Substitutions in a minibinder against a Caldithrix abyssi hemerythrin-like protein

The target is a hemerythrin-like domain-containing protein from Caldithrix abyssi.

Target sequence: MAYTQKFRDQHDKLLEKAGEISKHLDEDALTKDAKVIRDMLSGLLGNLKIHLAVEDKALYPKLKNSGNPELAAVAIQYETEMGGIAEFVANYSKKWPSAYAISDDAKGFIEETKQLISALGKRIQKENDHLYKLADDFL

Starting minibinder: QPSYEDRSNAVSDAYDRVIALYKAGTPRSRRRAERENRRFRRRLRRAARRAKNPAVRERALEIAAGKGRLTRDQVVELQDMAPFFGQ

Structure prediction before any mutation:
């Protein structure tokens, strides 16, 4: 089993949850009742926060201290970008904490949710194809 | 056993129920909102006592000891803590 396999499995789970949310981004429906999507959001955001915490506390320190200069440099770059995603997620969570909040501004919710899902997908792709590949090859 | 998703959803649902009751604007709906707040806070206190992380336990108990409607910030705090109650 490759070193990053558990992290890749977490990525698959995150993408699955994001995909289900994407199917429900209809302004009229969310204005009427956003409970289902808010419940889905609890799963996505909770999994994401755990994933980022494990990367920050375990994975990235190991990669930066690996002894491989290329791996360490890439890890530092991706760790810096993680701070921006974490800040976005924190602000997003504050704005959409309940079904009522979502229904109150369904259009804004859809726009910001598309931004979150796009940013998450781009980061997962970069990690899987670059950082994690380097980590698996060296470790 | 309640998942962190269940805890997060319970916070969201309680917040929304209370908002709806306050918007109804009657003395009866206000009294019901106050009962819902107390019920939620009791449930939160019981869950928080079982949290393994001392910082999570202390903050969740502090929120549970309060009165009135949960603020939006408190809802977010509880949702952020939900994944870490067992850690």
């Amino acid at each position: 089993m490759a070193y990053t396999q558990k992290f890749r499995d977490q990525h698959d789970k995150l993408l699955e949850k994001a995909g289900e949310i994407s199917k429900h981004l209809d302004e009229d429906a969310l204005t009427k009742d956003a409970k289902v999507i808010r419940d889905m959001l609890s799963g996505l955001l909770g999994n994401l926060k755990i994933h980022l915490a494990v990367e920050d506390k375990a994975l990235y320190p190991k990669l930066k201290n690996s002894g491989n200069p290329e791996l360490a440099a890439v890890a530092i770059q991706y760790e810096t970008e993680m701070g921006g995603i974490a800040e976005f997620v924190a602000n997003y969570s504050k704005k959409w904490p309940s079904a009522y909040a979502i229904s109150d501004d369904a259009k804004g919710f859809i726009e910001e949710t598309k931004q979150l899902i796009s940013a998450l997908g781009k980061r997962i792709q970069k990690e899987n194809d670059h950082l994690y590949k380097l980590a698996d090859d060296f470790l | 056993q309640p998942s962190y998703e269940d805890r997060s959803n319970a916070v969201s649902d309680a917040y929304d129920r209370v908002i709806a009751l306050y918007k109804a604007g009657t003395p009866r709906s206000r009294r019901r909102a106050e009962r819902e707040n107390r019920r939620f806070r009791r449930r939160l206190r019981r869950a928080a006592r079982r949290a393994k992380n001392p910082a999570v336990r202390e903050r969740a108990l502090e929120i549970a000891a309060g009165k009135g409607r949960l603020t939006r910030d408190q809802v977010v705090e509880l949702q952020d803590m939900a994944p870490f109650f067992g850690q």

All structures and binding effects described here are predicted by computer, not measured.

With Arg72Tyr + Asp80Glu, both in binder helix 4, the modelled complex seems far more loosely bound than the starting design, which remains the reference. Arg72 originally rests against the target's loop residue Pro97, and Asp80 forms a salt bridge with target Lys49. The candidate has no reliable pose, so its contacts cannot be read. Glutamate keeps the charge but lengthens the side chain, while tyrosine replaces a flexible cation with a ring; either could be responsible.

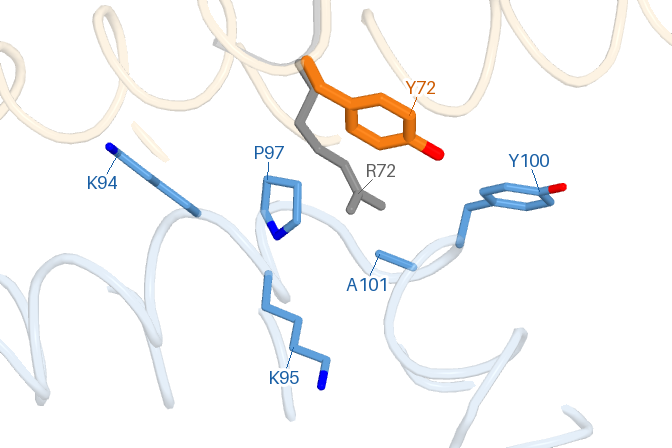
Arg72Tyr near target Lys95, Pro97 and Ala101, with the old side chain gray, the new one orange and target residues blue. Only one of the repeated predictions is pictured each time, with dashes for its possible hydrogen bonds; the text follows the consensus of the predictions, so the two can differ.

Ser8Gln + Ala20Leu, in helix 1, is predicted to help binding. Ser8's hydrogen bond to target Ser42 gives way to glutamine packing against that residue. Leu20 reaches target Tyr100, which alanine did not steadily touch, and covering an aromatic ring with a hydrocarbon side chain is a plausible gain. Elsewhere, binder Asn9 gains a hydrogen bond to target Asp39, while binder Tyr4 and Lys23 lose interactions. Both substitutions enter the reference.

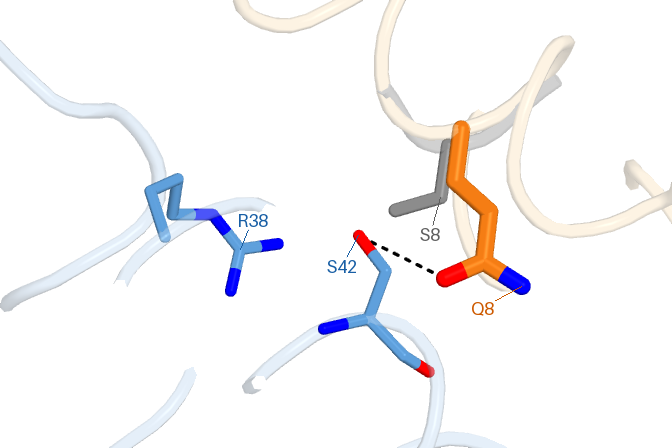
Ser8Gln beside target Arg38 and Ser42.

If Asp16Phe + Arg72Ile is introduced, the computed verdict is a large impairment, with no dependable pose. In the reference, Asp16 in helix 1 hydrogen-bonds to target Ser98 and the backbone of Ala99 and Tyr100. Arg72 bonds to the backbone of target Lys95 as well as lying against Pro97. Neither hydrophobic replacement can make these side-chain hydrogen bonds, which probably explains the loss.

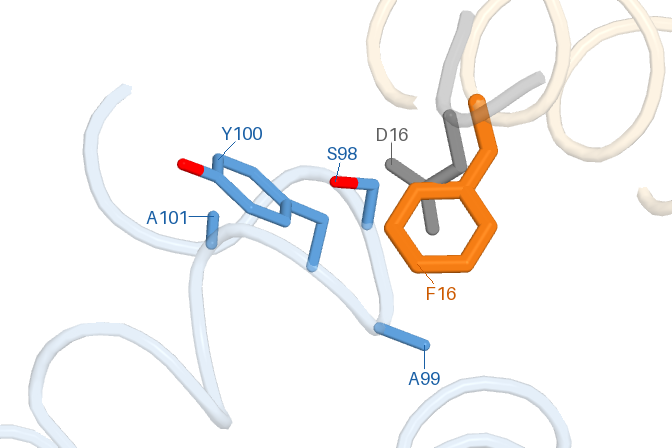
Asp16Phe, with the variant laid onto the earlier design's pose, beside target Ser98, Ala99, Tyr100 and Ala101.

The binder with Ile19Gln + Phe84Tyr is expected to bind less avidly than the reference. Position 19 in helix 1 lies against target Tyr100 as either residue, and position 84 in helix 4 has no lasting target contact with either ring. Both substitutions add polarity, but the contacts do not explain the decline.

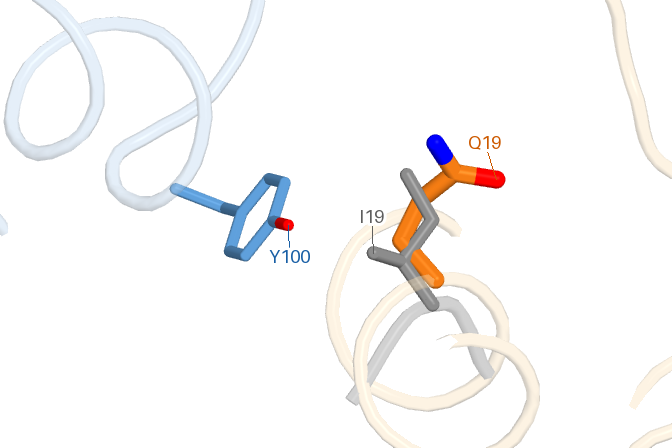
Ile19Gln next to target Tyr100.

With Tyr4Phe + Phe84Tyr, the modelled complex seems about as tightly bound as the reference, which stays in place. One hydroxyl is removed near the start of helix 1 and another is added in helix 4. Neither position holds a steady target contact before or after, consistent with the lack of effect.

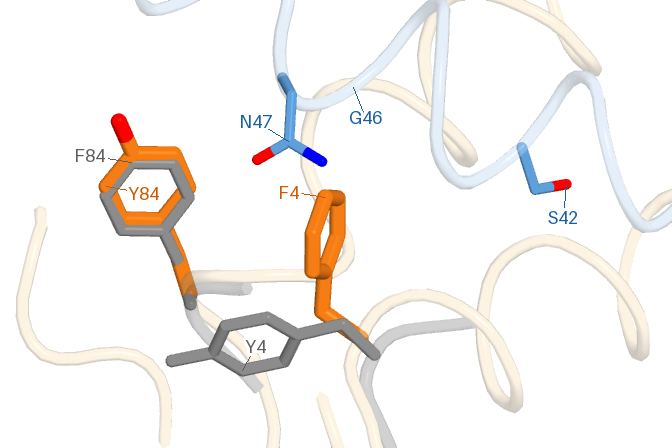
Tyr4Phe + Phe84Tyr, with target Ser42, Gly46 and Asn47 drawn.

Glu5Ser + Ser12Asp is predicted to hurt binding badly, and the candidate finds no convincing pose. In helix 1 of the reference, Glu5 lies over target Gly43 and Ser12 sits against target Ser98. Shortening the first may give up surface contact, while a carboxylate at the second may be costly to bury against the loop.

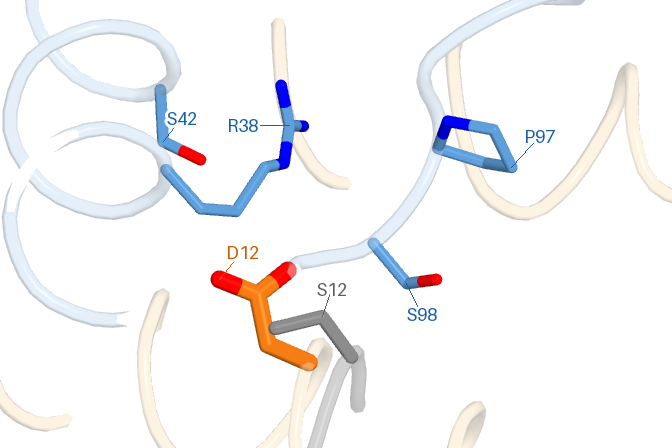
Ser12Asp among target Arg38, Ser42, Pro97 and Ser98.

If Gln8Glu + Arg72His is introduced, a severe impairment is predicted, again without a trustworthy pose. Glutamate puts a charge where neutral Gln8 meets target Ser42. Histidine is shorter than arginine and mostly uncharged, so it may fail to span target Pro97 and reach the Lys95 backbone. Each replacement of Arg72 has accompanied a lost pose, although always with a second substitution.

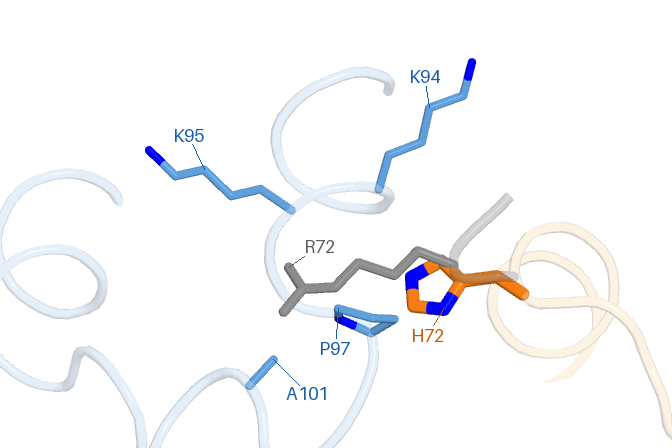
Arg72His near target Lys94, Lys95, Pro97 and Ala101.

The binder with Asp13Gln + Ile19Val, both in helix 1, should bind less avidly than the reference in the model. Asp13 pairs with target Lys35 but also sits near the like-charged target Asp39; glutamine only grazes them. The lost salt bridge may outweigh the relief from repulsion. The smaller Val19 still meets target Tyr100, and binder Lys23 regains its hydrogen bond to that residue, but binder Tyr15 leaves target Ser98.

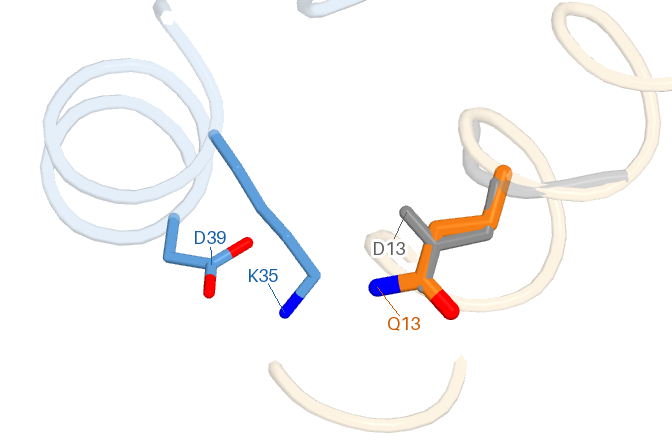
Asp13Gln beside target Lys35 and Asp39.

With Ile19Phe + Leu20Phe, the predicted complex seems much more loosely bound. Both new rings contact target Tyr100, as the aliphatic side chains did, while binder Lys23 no longer lies against it. Neighbouring phenylalanines may crowd this site, though the contacts alone hardly account for so large a drop.

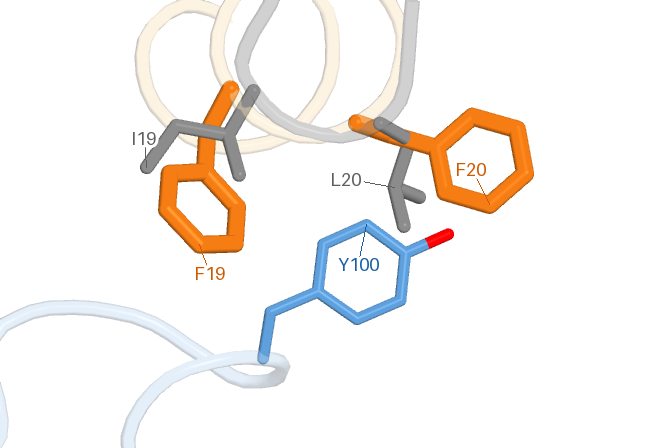
Ile19Phe + Leu20Phe around target Tyr100.

Ile19Gln + Pro83Ile is computed to help binding greatly. Gln19 keeps the contact with target Tyr100. Pro83 in helix 4 has no persistent contact in the reference, whereas isoleucine settles against target Gly46 and Ile50. Glycine leaves room on the target helix for a branched hydrocarbon, and removing proline may also steady the binder helix. Binder Phe84 now reaches target Lys49, Tyr4 returns to target Gly46, and Glu5 meets target Ser42. Since Ile19Gln also appeared in a weaker candidate, Pro83Ile is the likelier cause, though it is not isolated. Both are carried forward.

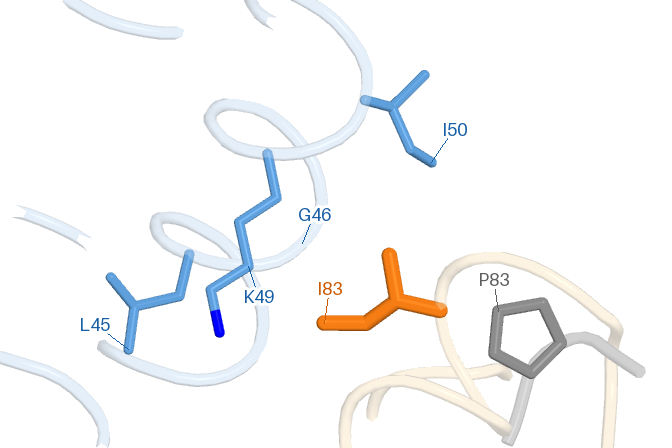
Pro83Ile, with the old binder laid onto the new pose, beside target Leu45, Gly46, Lys49 and Ile50.

If Lys23Glu + Ile83Leu is introduced, the predicted verdict is a major impairment. Lys23 in helix 1 only brushes target Tyr100, while glutamate hydrogen-bonds to it and rests against it. Leu83 keeps target Gly46 and Ile50 and adds Lys49, although binder Glu5 loses target Ser42. The added contacts do not explain the result; the charge reversal or leucine's different branching could be unfavorable.

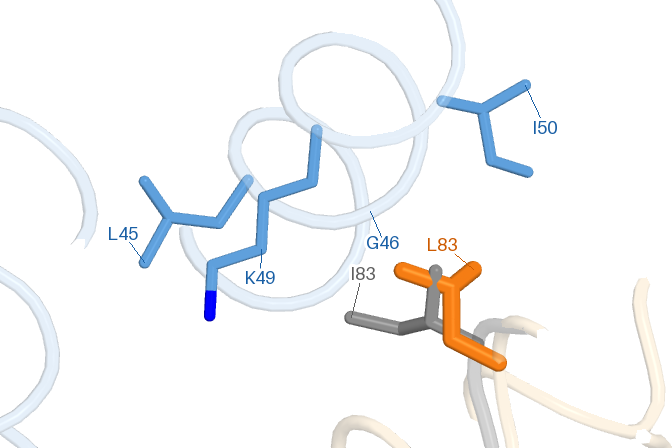
Ile83Leu beside target Leu45, Gly46, Lys49 and Ile50.

The binder with Glu5His + Val76Gln is predicted to bind far less avidly than the reference, and its placement becomes uncertain. Glu5 had covered target Ser42 and Gly43, and Val76 in helix 4 had fitted against target Ser93 and Lys94. A ring at the first site or a longer, polar side chain at the second may spoil the close approach of the helices.

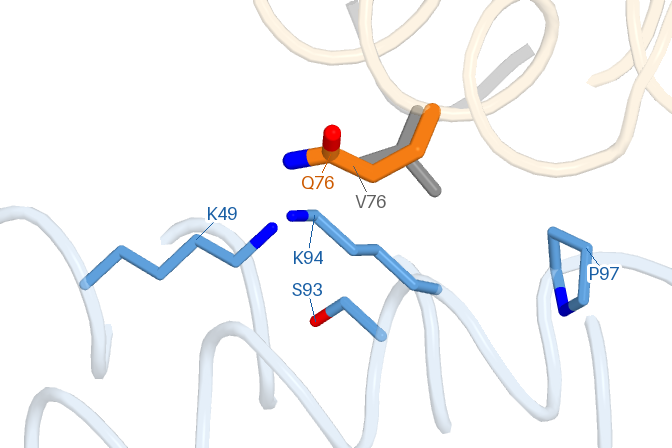
Val76Gln near target Lys49, Ser93, Lys94 and Pro97.

With Asp13Ser + Gln79Ile, the computed complex seems far more loosely bound. Serine gives up the salt bridge to target Lys35. Gln79 in helix 4 hydrogen-bonds to the backbone of target Pro97, which isoleucine's side chain cannot do; it makes only glancing contact with Pro97 and Arg38. Compensating interactions appear, including a salt bridge from binder Asp73 to target Lys94, but binder Glu5, Ser12 and Gln19 lose packing. The original polar pairings seem to be worth more.

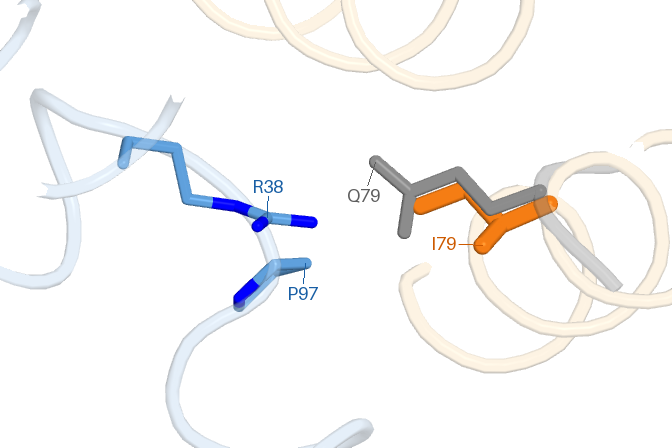
Gln79Ile between target Arg38 and Pro97.

Ser12Asp + Ile83Ser is predicted to hurt binding severely, leaving no credible pose. Serine removes the hydrophobic bulk that covered target Gly46 and Ile50, and aspartate again brings charge to the contact with target Ser98. Both candidates carrying Asp12 lose their pose, which casts suspicion on it without clearing its partners.

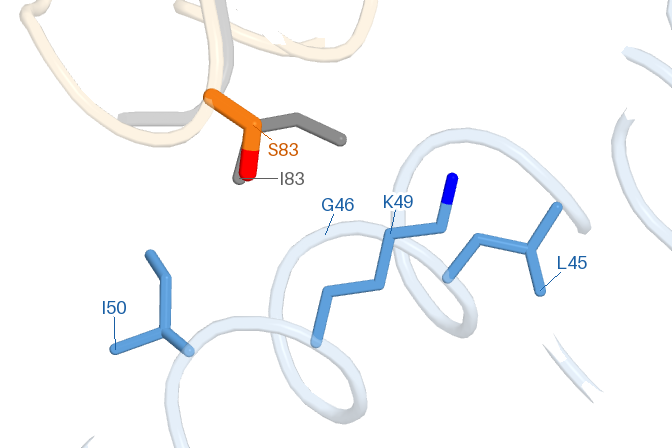
Ile83Ser, with the variant laid onto the earlier design's pose, beside target Leu45, Gly46, Lys49 and Ile50.

If Asp73Trp + Asp80Asn is introduced in helix 4, the model's verdict is a large impairment. Tryptophan lies against target Lys94, which Asp73 scarcely reached. Asn80 still hydrogen-bonds to target Lys49, but the charge pairing is gone. Losing that salt bridge is a plausible cause, although the bulky tryptophan could also contribute.

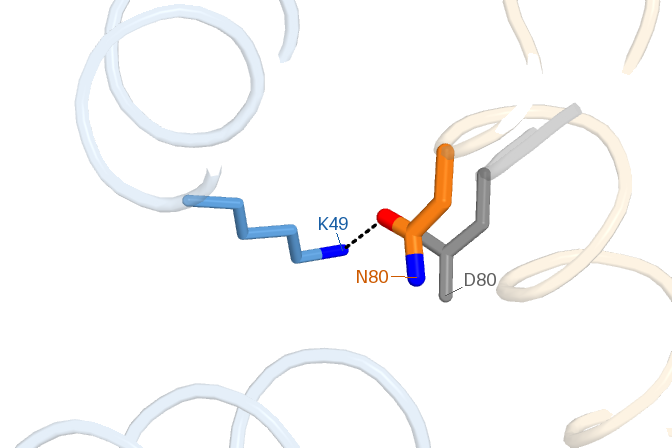
Asp80Asn facing target Lys49.

The binder with Tyr4Phe + Asp73Ala is expected to bind more avidly than the reference. Phe4 keeps the ring over target Gly46 while giving up tyrosine's hydrogen bond to target Asn47. Ala73 drops the marginal contact with target Lys94. No new contact at either position explains the gain; alanine's preference for helices may help, and Tyr4Phe was earlier part of a neutral pair. This candidate becomes the reference.

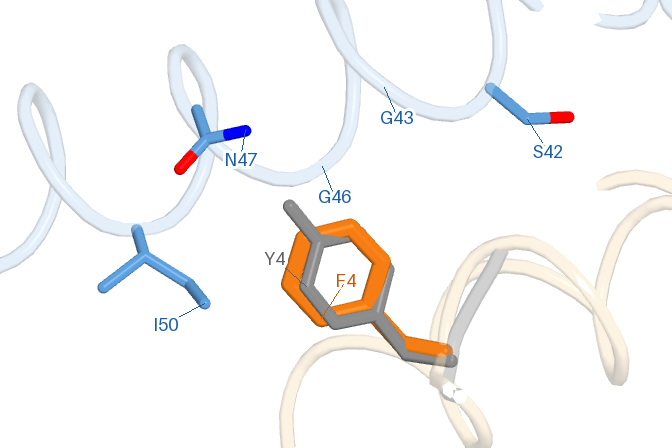
Tyr4Phe near target Gly43, Gly46, Asn47 and Ile50.

With Gln79Tyr + Ile83Thr, the modelled complex seems more loosely bound. Tyr79 keeps a hydrogen bond to the backbone of target Pro97 and adds packing there. Thr83 still meets target Gly46 and Ile50, with a smaller, more polar side chain that may suit them less. Across the interface, binder Gln8 and Asn9 lose hydrogen bonds to target Ser42 and Asp39 respectively, and Ser12 leaves target Ser98, suggesting a shift of helix 1. The reference is retained.

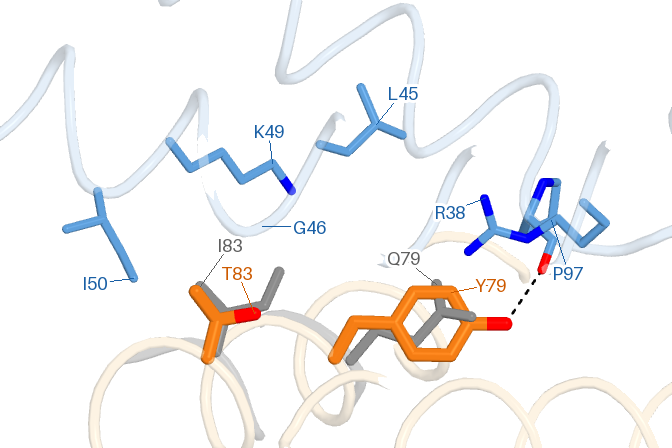
Gln79Tyr + Ile83Thr with target Arg38, Gly46, Lys49, Ile50 and Pro97.

The best design overall carries Tyr4Phe + Ser8Gln + Ile19Gln + Ala20Leu + Asp73Ala + Pro83Ile. It has a confidently modelled interface and is predicted to bind far better than the starting design.

Final minibinder: QPSFEDRQNAVSDAYDRVQLLYKAGTPRSRRRAERENRRFRRRLRRAARRAKNPAVRERALEIAAGKGRLTRAQVVELQDMAIFFGQ

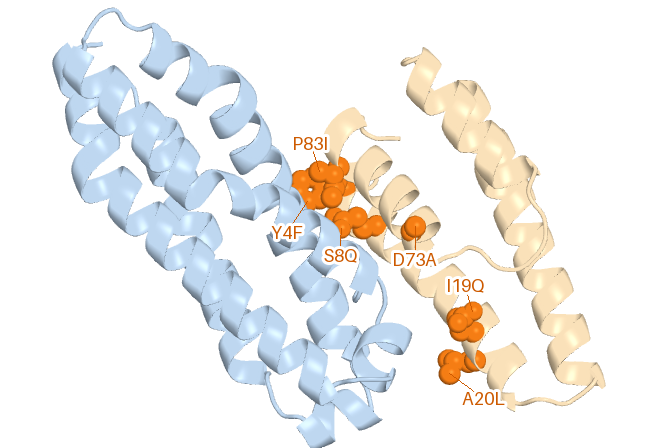
The whole final complex, with the target pale blue, the binder pale orange and the side chains that differ from the start as orange spheres.

The predictions favor a binder that grips the target's Pro97–Ser98 loop and the adjoining Tyr100 with helices 1 and 4. Because substitutions came in pairs, preferences at single positions remain inferences. Around the loop, they favor hydrogen-bonding side chains: binder Asp16 for target Ser98 and the Ala99–Tyr100 backbone, Arg72 for the Lys95 backbone, and Gln79 for the Pro97 backbone. A small, neutral Ser12 suits target Ser98, while Gln19 and Leu20 flank target Tyr100. Binder Asp13 and Asp80 supply negative charges for target Lys35 and Lys49.

Along the target helix from Asp39 to Ile50, the models favor binder Glu5, Gln8 and Asn9 around Ser42, and hydrophobic cover for Gly46 and Ile50 from binder Phe4, Ile83 and Phe84. Isoleucine is the preferred residue among those tried at 83, compact Val76 suits target Ser93 and Lys94, and position 73 can be small. The predictions argue against neutralizing either salt bridge, replacing Asp16 or Arg72, putting acids at 8 or 12, and placing phenylalanines at both 19 and 20. They also caution against choosing a side chain merely because it touches more of the target.